Engineer: The target is the protein component of ribonuclease P from Rheinheimera: MFQNPFRVSSPLFTILVKANQLPHPRLGLTIAKKRVKLAVHRNRIKRCVRDNFRLHQHELPGVDLVLMVKGDISNTANDELHRQLEKLWRKIARQYTAQQSA

The starting binder is a nanobody: DVQLVESGGGSVQAGGSLRLSCAASGRTSSIDFMAWFRQAPGKEREFVVAIELKDGGTSYADSVKGRFTISVDNAKDTVYLQMNSLKPEDTAVYYCAADVYDRSTGNYETYWGLGTQVTVSS

Here is the predicted structure of the unmutated complex.
């Protein structure tokens, strides 16, 4: 079923969402050096996002996701990163379902 | 659309306090979150604090916890940032942001203010 691309957002992240015609979601993740200068911080954020996605991907439809940060989030603790990601997965699932019902 | 107007910036000595305001107008009932970011010269814009308007849940960068407090006046569609124990490292332009959910498109859109300068002298 064809779906229009859409965007979900939280204070820390923006995620672009596009239906992928597969039985599972896929996550694309790039954190630019200009956004987060130190590699240790970029790697921590990436690991946190990938781990959270892996744990919650069963809640998502077949979508390709591109996750972006809204600025330097180096000073944000892992538990806050997790909390915001979990809200975003729910926003994605809700909007995807709403598009199918329309 | 939503328009955001920041105020309350200025110059203060280290250890001092400032209170920033961000007044929202337009489709303010559709705002999901409001947030403050800051940008120092030569640096990328960094996250400072956010508040969910539905339940008052807050998120703080570790560097400002215990010193900064966000609050909201729903009757005025205004958020405040109380900044205490200011340090020279807090010098930046502070930007208000609002995430707005559009039910007709299912998209979230981020609106940004023009910023207010905060300068902390040692």
């Amino acid at each position: 079923m064809f779906q229009n691309p859409f965007r979900v957002s939280s204070p820390l992240f923006t995620i672009l969402v596009k239906a992928n015609q597969l039985p599972h979601p896929r996550l694309g993740l790039t954190i630019a050096k200009k956004r987060v200068k130190l590699a240790v911080h970029r790697n921590r954020i990436k690991r946190c996002v990938r781990d959270n996605f892996r744990l919650h991907q069963h809640e998502l439809p077949g979508v390709d996701l591109v996750l972006m940060v809204k600025g330097d989030i180096s000073n944000t603790a892992n538990d806050e990163l997790h909390r915001q990601l979990e809200k975003l997965w729910r926003k994605i699932a809700r909007q995807y379902t709403a598009q199918q019902s329309a | 659309d939503v328009q955001l107007v920041e105020s309350g910036g200025g110059s203060v000595q280290a250890g001092g306090s400032l209170r920033l305001s961000c007044a929202a107008s337009g489709r303010t009932s559709s705002i999901d979150f409001m947030a403050w970011f800051r940008q120092a010269p030569g640096k990328e814009r960094e996250f400072v604090v956010a508040i969910e308007l539905k339940d008052g849940g807050t998120s703080y960068a570790d560097s400002v916890k215990g010193r900064f407090t966000i609050s909201v006046d729903n009757a005025k569609d205004t958020v405040y940032l109380q900044m205490n124990s200011l340090k020279p490292e807090d010098t930046a332009v502070y930007y208000c942001a609002a995430d707005v959910y559009d039910r007709s498109t299912g998209n979230y859109e981020t609106y940004w203010g023009l910023g207010t300068q905060v300068t902390v002298s040692s």

Where do they meet?

Analyst: The site spans the target's strand F6 to S10, neighboring P11 and L12, loops around R35 and K70, and a helical face from E80 to Q95. All three binder CDRs take part, along with framework residues. Numbering is sequential along each chain, not by an antibody scheme. The structures are predictions, and every binding outcome is computed from their interfaces rather than measured.

Engineer: Call the best design so far the template. What does the mutation S59R do to it?

Analyst: S59, in CDR2, lies against target E80 and hydrogen bonds to both E80 and R83. Predicted binding is greatly reduced. The arginine forms a salt bridge with E80 but also brings its positive charge near R83, and that repulsion may outweigh the new pairing.

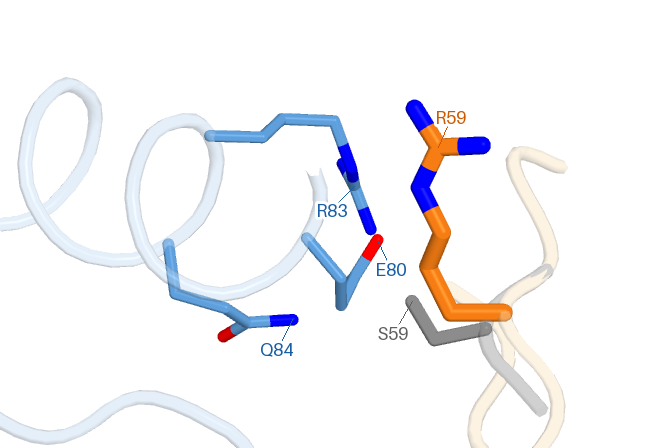
S59R beside target E80, R83 and Q84, with the old side chain gray, the new one orange and target residues blue. Dashes in these pictures mark polar contacts in a single prediction; the text goes by what most predictions agree on, which may be fewer bonds.

Engineer: F33 in CDR1 rests on target S10 and P11. How does F33W fare?

Analyst: Predicted binding is essentially unchanged, and the template keeps F33. Tryptophan retains that packing, reaches target K70 and hydrogen bonds to the S9 backbone. Among other shifts, binder D99 loses its salt bridge with K70, so gains and losses may cancel.

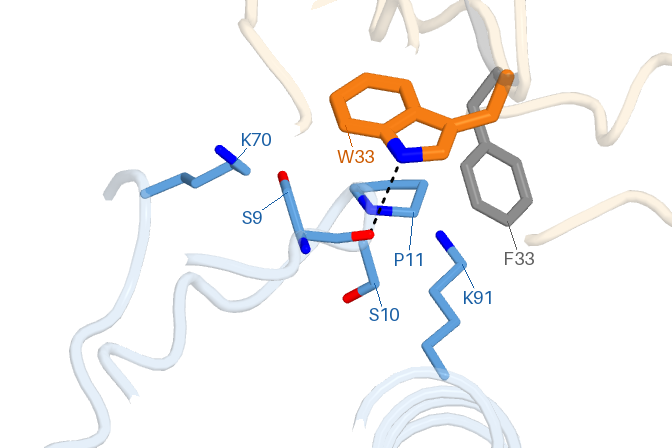
F33W with target S9, S10, P11, K70 and K91.

Engineer: What about D99T, in CDR3?

Analyst: Besides pairing with target K70, D99 hydrogen bonds to S9. The mutation brings a large predicted loss. The variant cannot be placed reliably on the target, so its contacts are unknown, but removing the charge that meets K70 is a plausible cause.

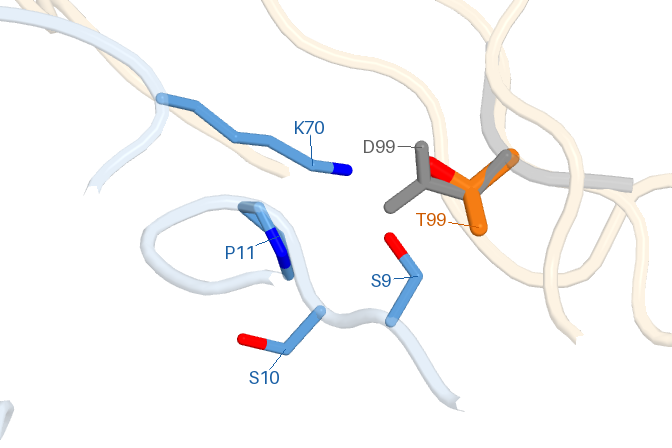
D99T laid onto the earlier design's pose, with target S9, S10, P11 and K70.

Engineer: Further along CDR3, N107 touches target F6 and hydrogen bonds to the R7 backbone. What happens with N107R?

Analyst: It is computed to be strongly unfavorable, and no dependable binding arrangement emerges. A compact amide probably suits this strand better than a long, positive side chain.

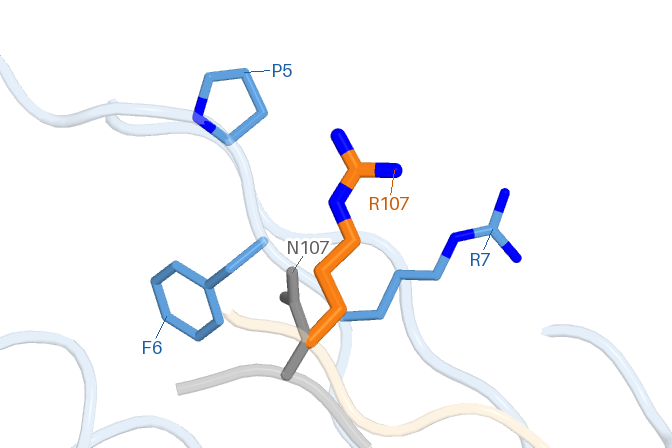
N107R with target P5, F6 and R7.

Engineer: The next step is D99A, again replacing the partner of target S9 and K70. What is the result?

Analyst: The modelled interface deteriorates sharply, leaving the binder's placement uncertain. Alanine and threonine both lack the carboxylate, which suggests that this group's charge and hydrogen bonding are what matter here.

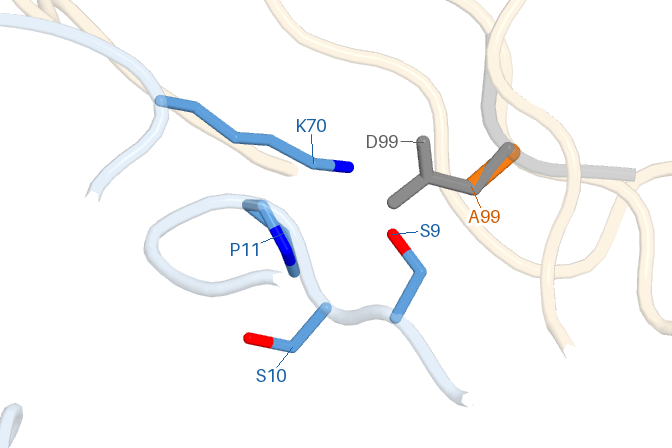
D99A superimposed on the earlier design's pose, beside target S9, S10, P11 and K70.

Engineer: T110, also in CDR3, hydrogen bonds to target K70. How does T110Q compare?

Analyst: Predicted binding is much reduced. Glutamine only grazes K70, although binder F33 gains contact with target S9, and binder E46 a hydrogen bond to target N75. Polarity alone seems insufficient: the shorter threonine probably holds its oxygen where the lysine can use it.

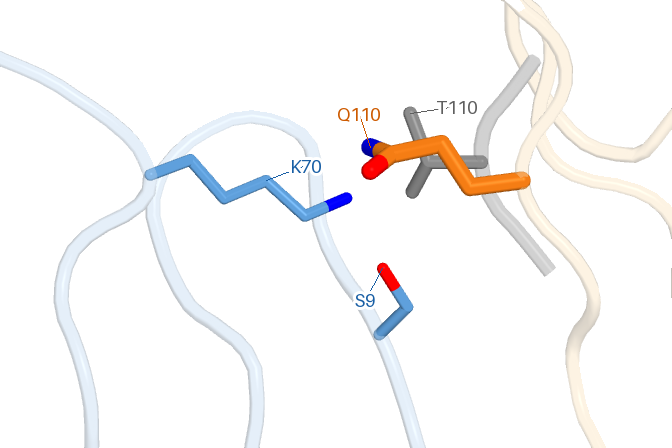
T110Q with target S9 and K70.

Engineer: And D32I, in CDR1?

Analyst: D32 forms a salt bridge with K91 on the target helix. The mutation is predicted to be very harmful. Isoleucine finds no lasting contact with the target, and binder E44 loses its packing against target R35. The likely cost is giving up a charge pair with no hydrophobic contact in return.

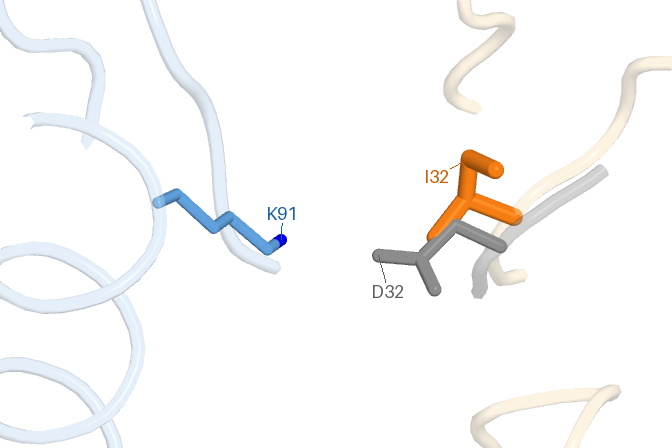
D32I with target K91.

Engineer: E52 in CDR2 has a salt bridge with target K87. What does E52D do?

Analyst: Predicted binding is improved, and E52D enters the template. Aspartate keeps the bridge to K87, while binder S59 loses its hydrogen bond to target R83. These contacts do not explain the gain, though a shorter acid may sacrifice less flexibility in making the same pair.

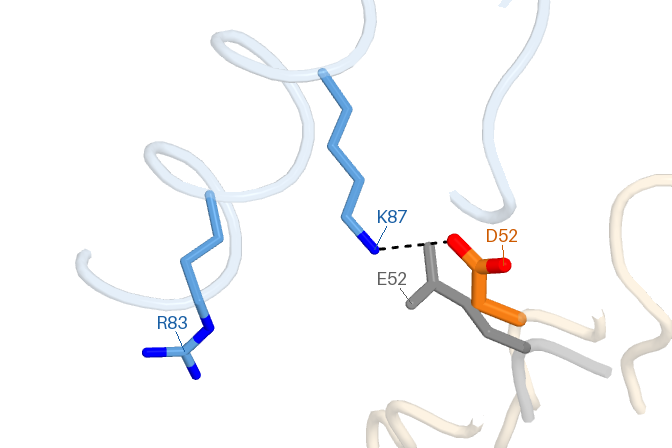
E52D with target R83 and K87.

Engineer: In this template, F33 lies across target S9, S10 and P11. What about F33R?

Analyst: That is a large predicted loss, with no trustworthy pose from which to read contacts. Aromatic rings pack well against proline, and a flexible, charged arginine is probably a poor substitute, especially with target lysines nearby.

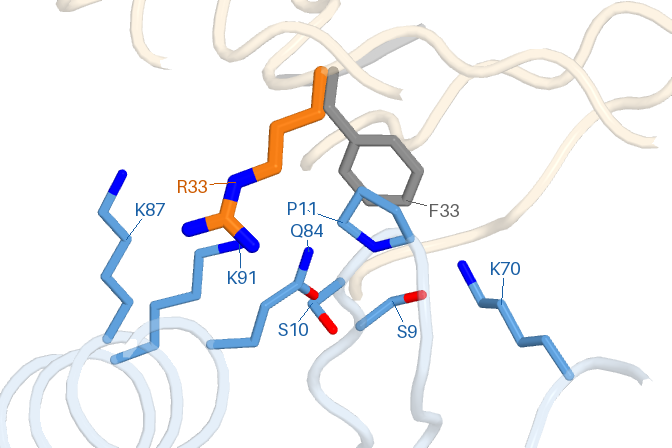
F33R with target S9, S10, P11, K70, Q84, K87 and K91.

Engineer: How does N107E turn out?

Analyst: N107 now sits against target F6 and R7, still hydrogen bonding to the R7 backbone. The modelled interface deteriorates badly. Glutamate touches F6 but loses both the packing and the bond with R7. Unlike asparagine, its side chain cannot donate a hydrogen bond, and its extra length may also fit poorly.

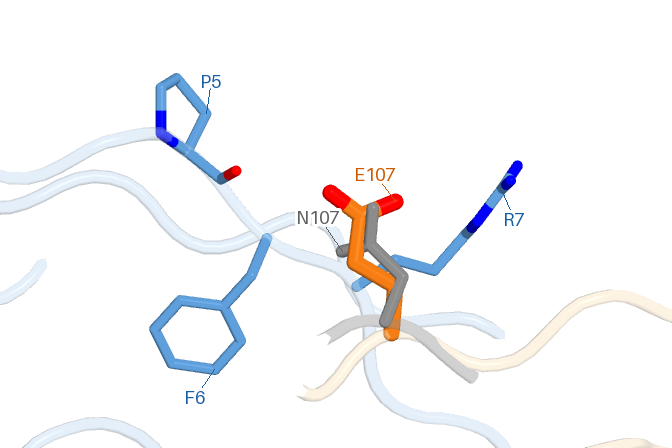
N107E with target P5, F6 and R7.

Engineer: D55 in CDR2 also forms a salt bridge with target K87. What follows from D55E?

Analyst: It is predicted to be harmless but brings no clear benefit, so D55 stays. The glutamate pairs with target R90 instead, and binder S59 loses a hydrogen bond to target Q84. Exchanging one basic partner for another appears to be a roughly even trade.

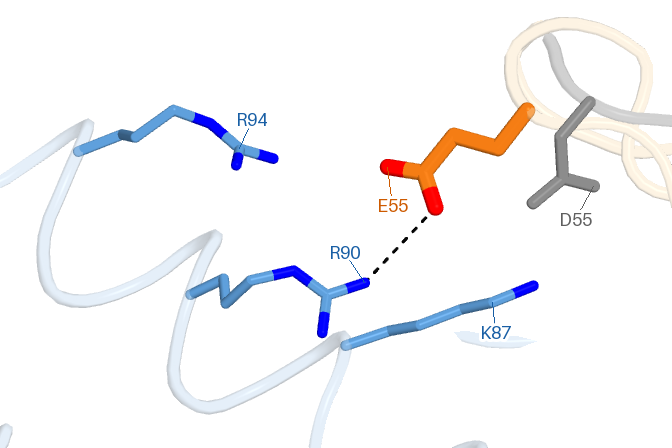
D55E with target K87, R90 and R94.

Engineer: The template's S59 touches target E80 and hydrogen bonds to E80 and Q84. What does S59E give?

Analyst: It is computed to be highly unfavorable. Glutamate bridges to target R83 but sits close to the negative E80, and a new salt bridge from binder K65 to E80 does not compensate. This mirrors S59R: with opposite target charges side by side, either charge on the binder likely meets repulsion. Both replacements are also bulkier than serine.

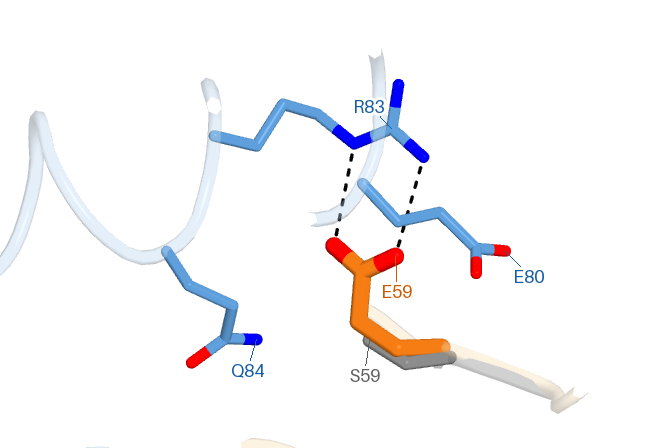
S59E with target E80, R83 and Q84.

Engineer: F33L changes the residue covering target S9, S10 and P11 to an aliphatic one. With what effect?

Analyst: Predicted binding is steeply reduced, and the complex has no reliable geometry. Hydrophobicity alone does not seem to replace the ring's broad, flat face.

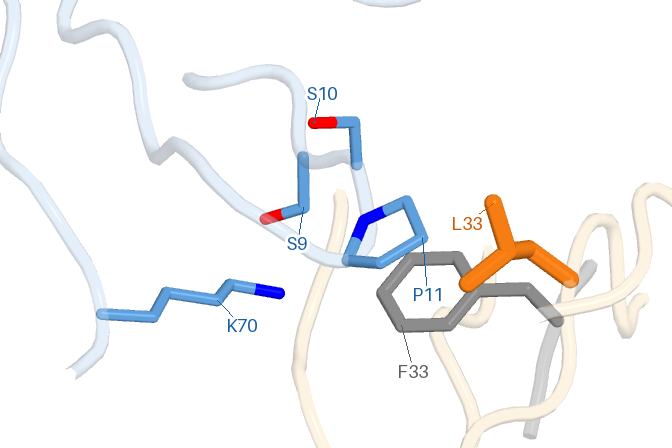
F33L with target S9, S10, P11 and K70.

Engineer: N107R comes up again, now on the template carrying E52D. How does it do here?

Analyst: It replaces the asparagine that contacts target F6 and R7 and bonds to the R7 backbone. Once more there is a large predicted loss. This time the arginine can be placed, and it hydrogen bonds to the backbone of target P5 instead. Together with N107E, this suggests that longer side chains miss the fit against R7 whatever their charge.

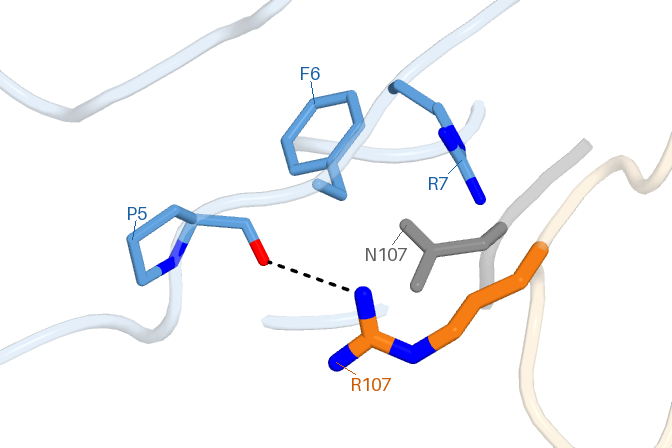
N107R in the E52D template, with target P5, F6 and R7.

Engineer: Its neighbor Y108 makes a backbone-to-backbone hydrogen bond with target R7 and leans on V8 and K91. What about Y108W?

Analyst: The modelled interface improves, and the template becomes E52D/Y108W. Tryptophan preserves those contacts and adds packing against target S9 and Q95. Elsewhere, binder F33 reaches target K87 and binder A35 meets target P11, although binder E46 nears the like-charged target D72 and binder S59 loses its bond to Q84. The larger ring probably fills the space between strand and helix more fully.

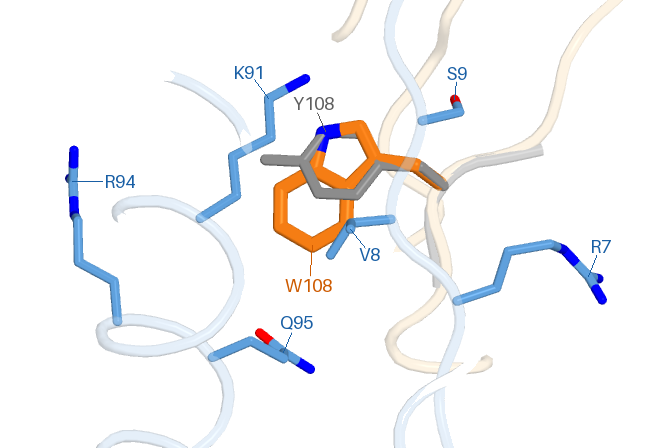
Y108W with target R7, V8, S9, K91, R94 and Q95.

Engineer: With F33 now against target S10, P11 and K87, what does F33I do?

Analyst: It is predicted to be strongly harmful. Isoleucine still touches S10 and P11 but not K87, and binder W108 loses contact with target Q95. New contacts from binder F47 to target P11 and binder S59 to target Q84 do not make up for it. As with leucine, a smaller, nonaromatic side chain seems to cover this surface less well.

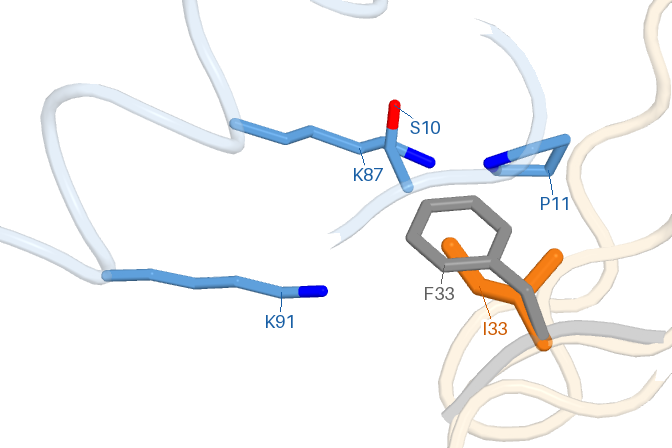
F33I with target S10, P11, K87 and K91.

Engineer: Which design is best overall?

Analyst: E52D/Y108W, a large predicted gain over the start, with a confidently modelled interface. Its sequence is: DVQLVESGGGSVQAGGSLRLSCAASGRTSSIDFMAWFRQAPGKEREFVVAIDLKDGGTSYADSVKGRFTISVDNAKDTVYLQMNSLKPEDTAVYYCAADVYDRSTGNWETYWGLGTQVTVSS

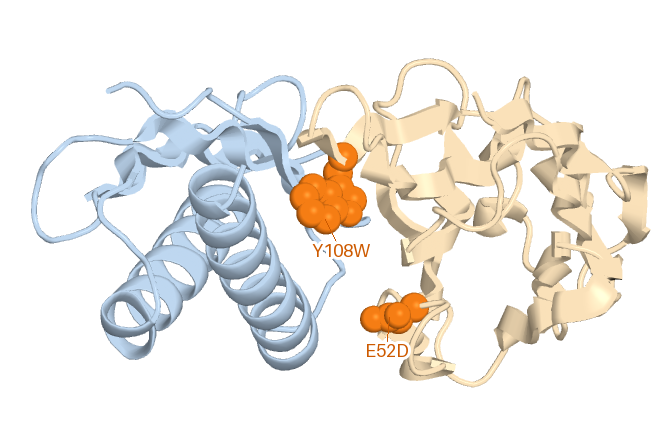
The whole final complex, with the target pale blue, the binder pale orange and the side chains changed by E52D/Y108W as orange spheres.

Engineer: So what does this target want from a binder?

Analyst: The predictions favor acids facing the target's lysines: binder D32 at K91, D99 at K70, and D52 and D55 at K87. Aspartate is preferred to glutamate at 52, while either serves at 55. They also favor aromatic rings, with phenylalanine or tryptophan at 33 over target S10 and P11, and tryptophan at 108 between strand and helix. Small, neutral polar residues suit the hydrogen-bonding sites: binder S59 at target E80, N107 at the R7 backbone and T110 at K70. Binder framework residues such as F37, R45 and F47 contact the target's K70 to D72 loop, but no step tests them.

The changes to avoid, by these predictions, are removing the acid at 32 or 99, putting an aliphatic residue or arginine at 33, placing long charged side chains at 59 or 107, and lengthening T110 to glutamine.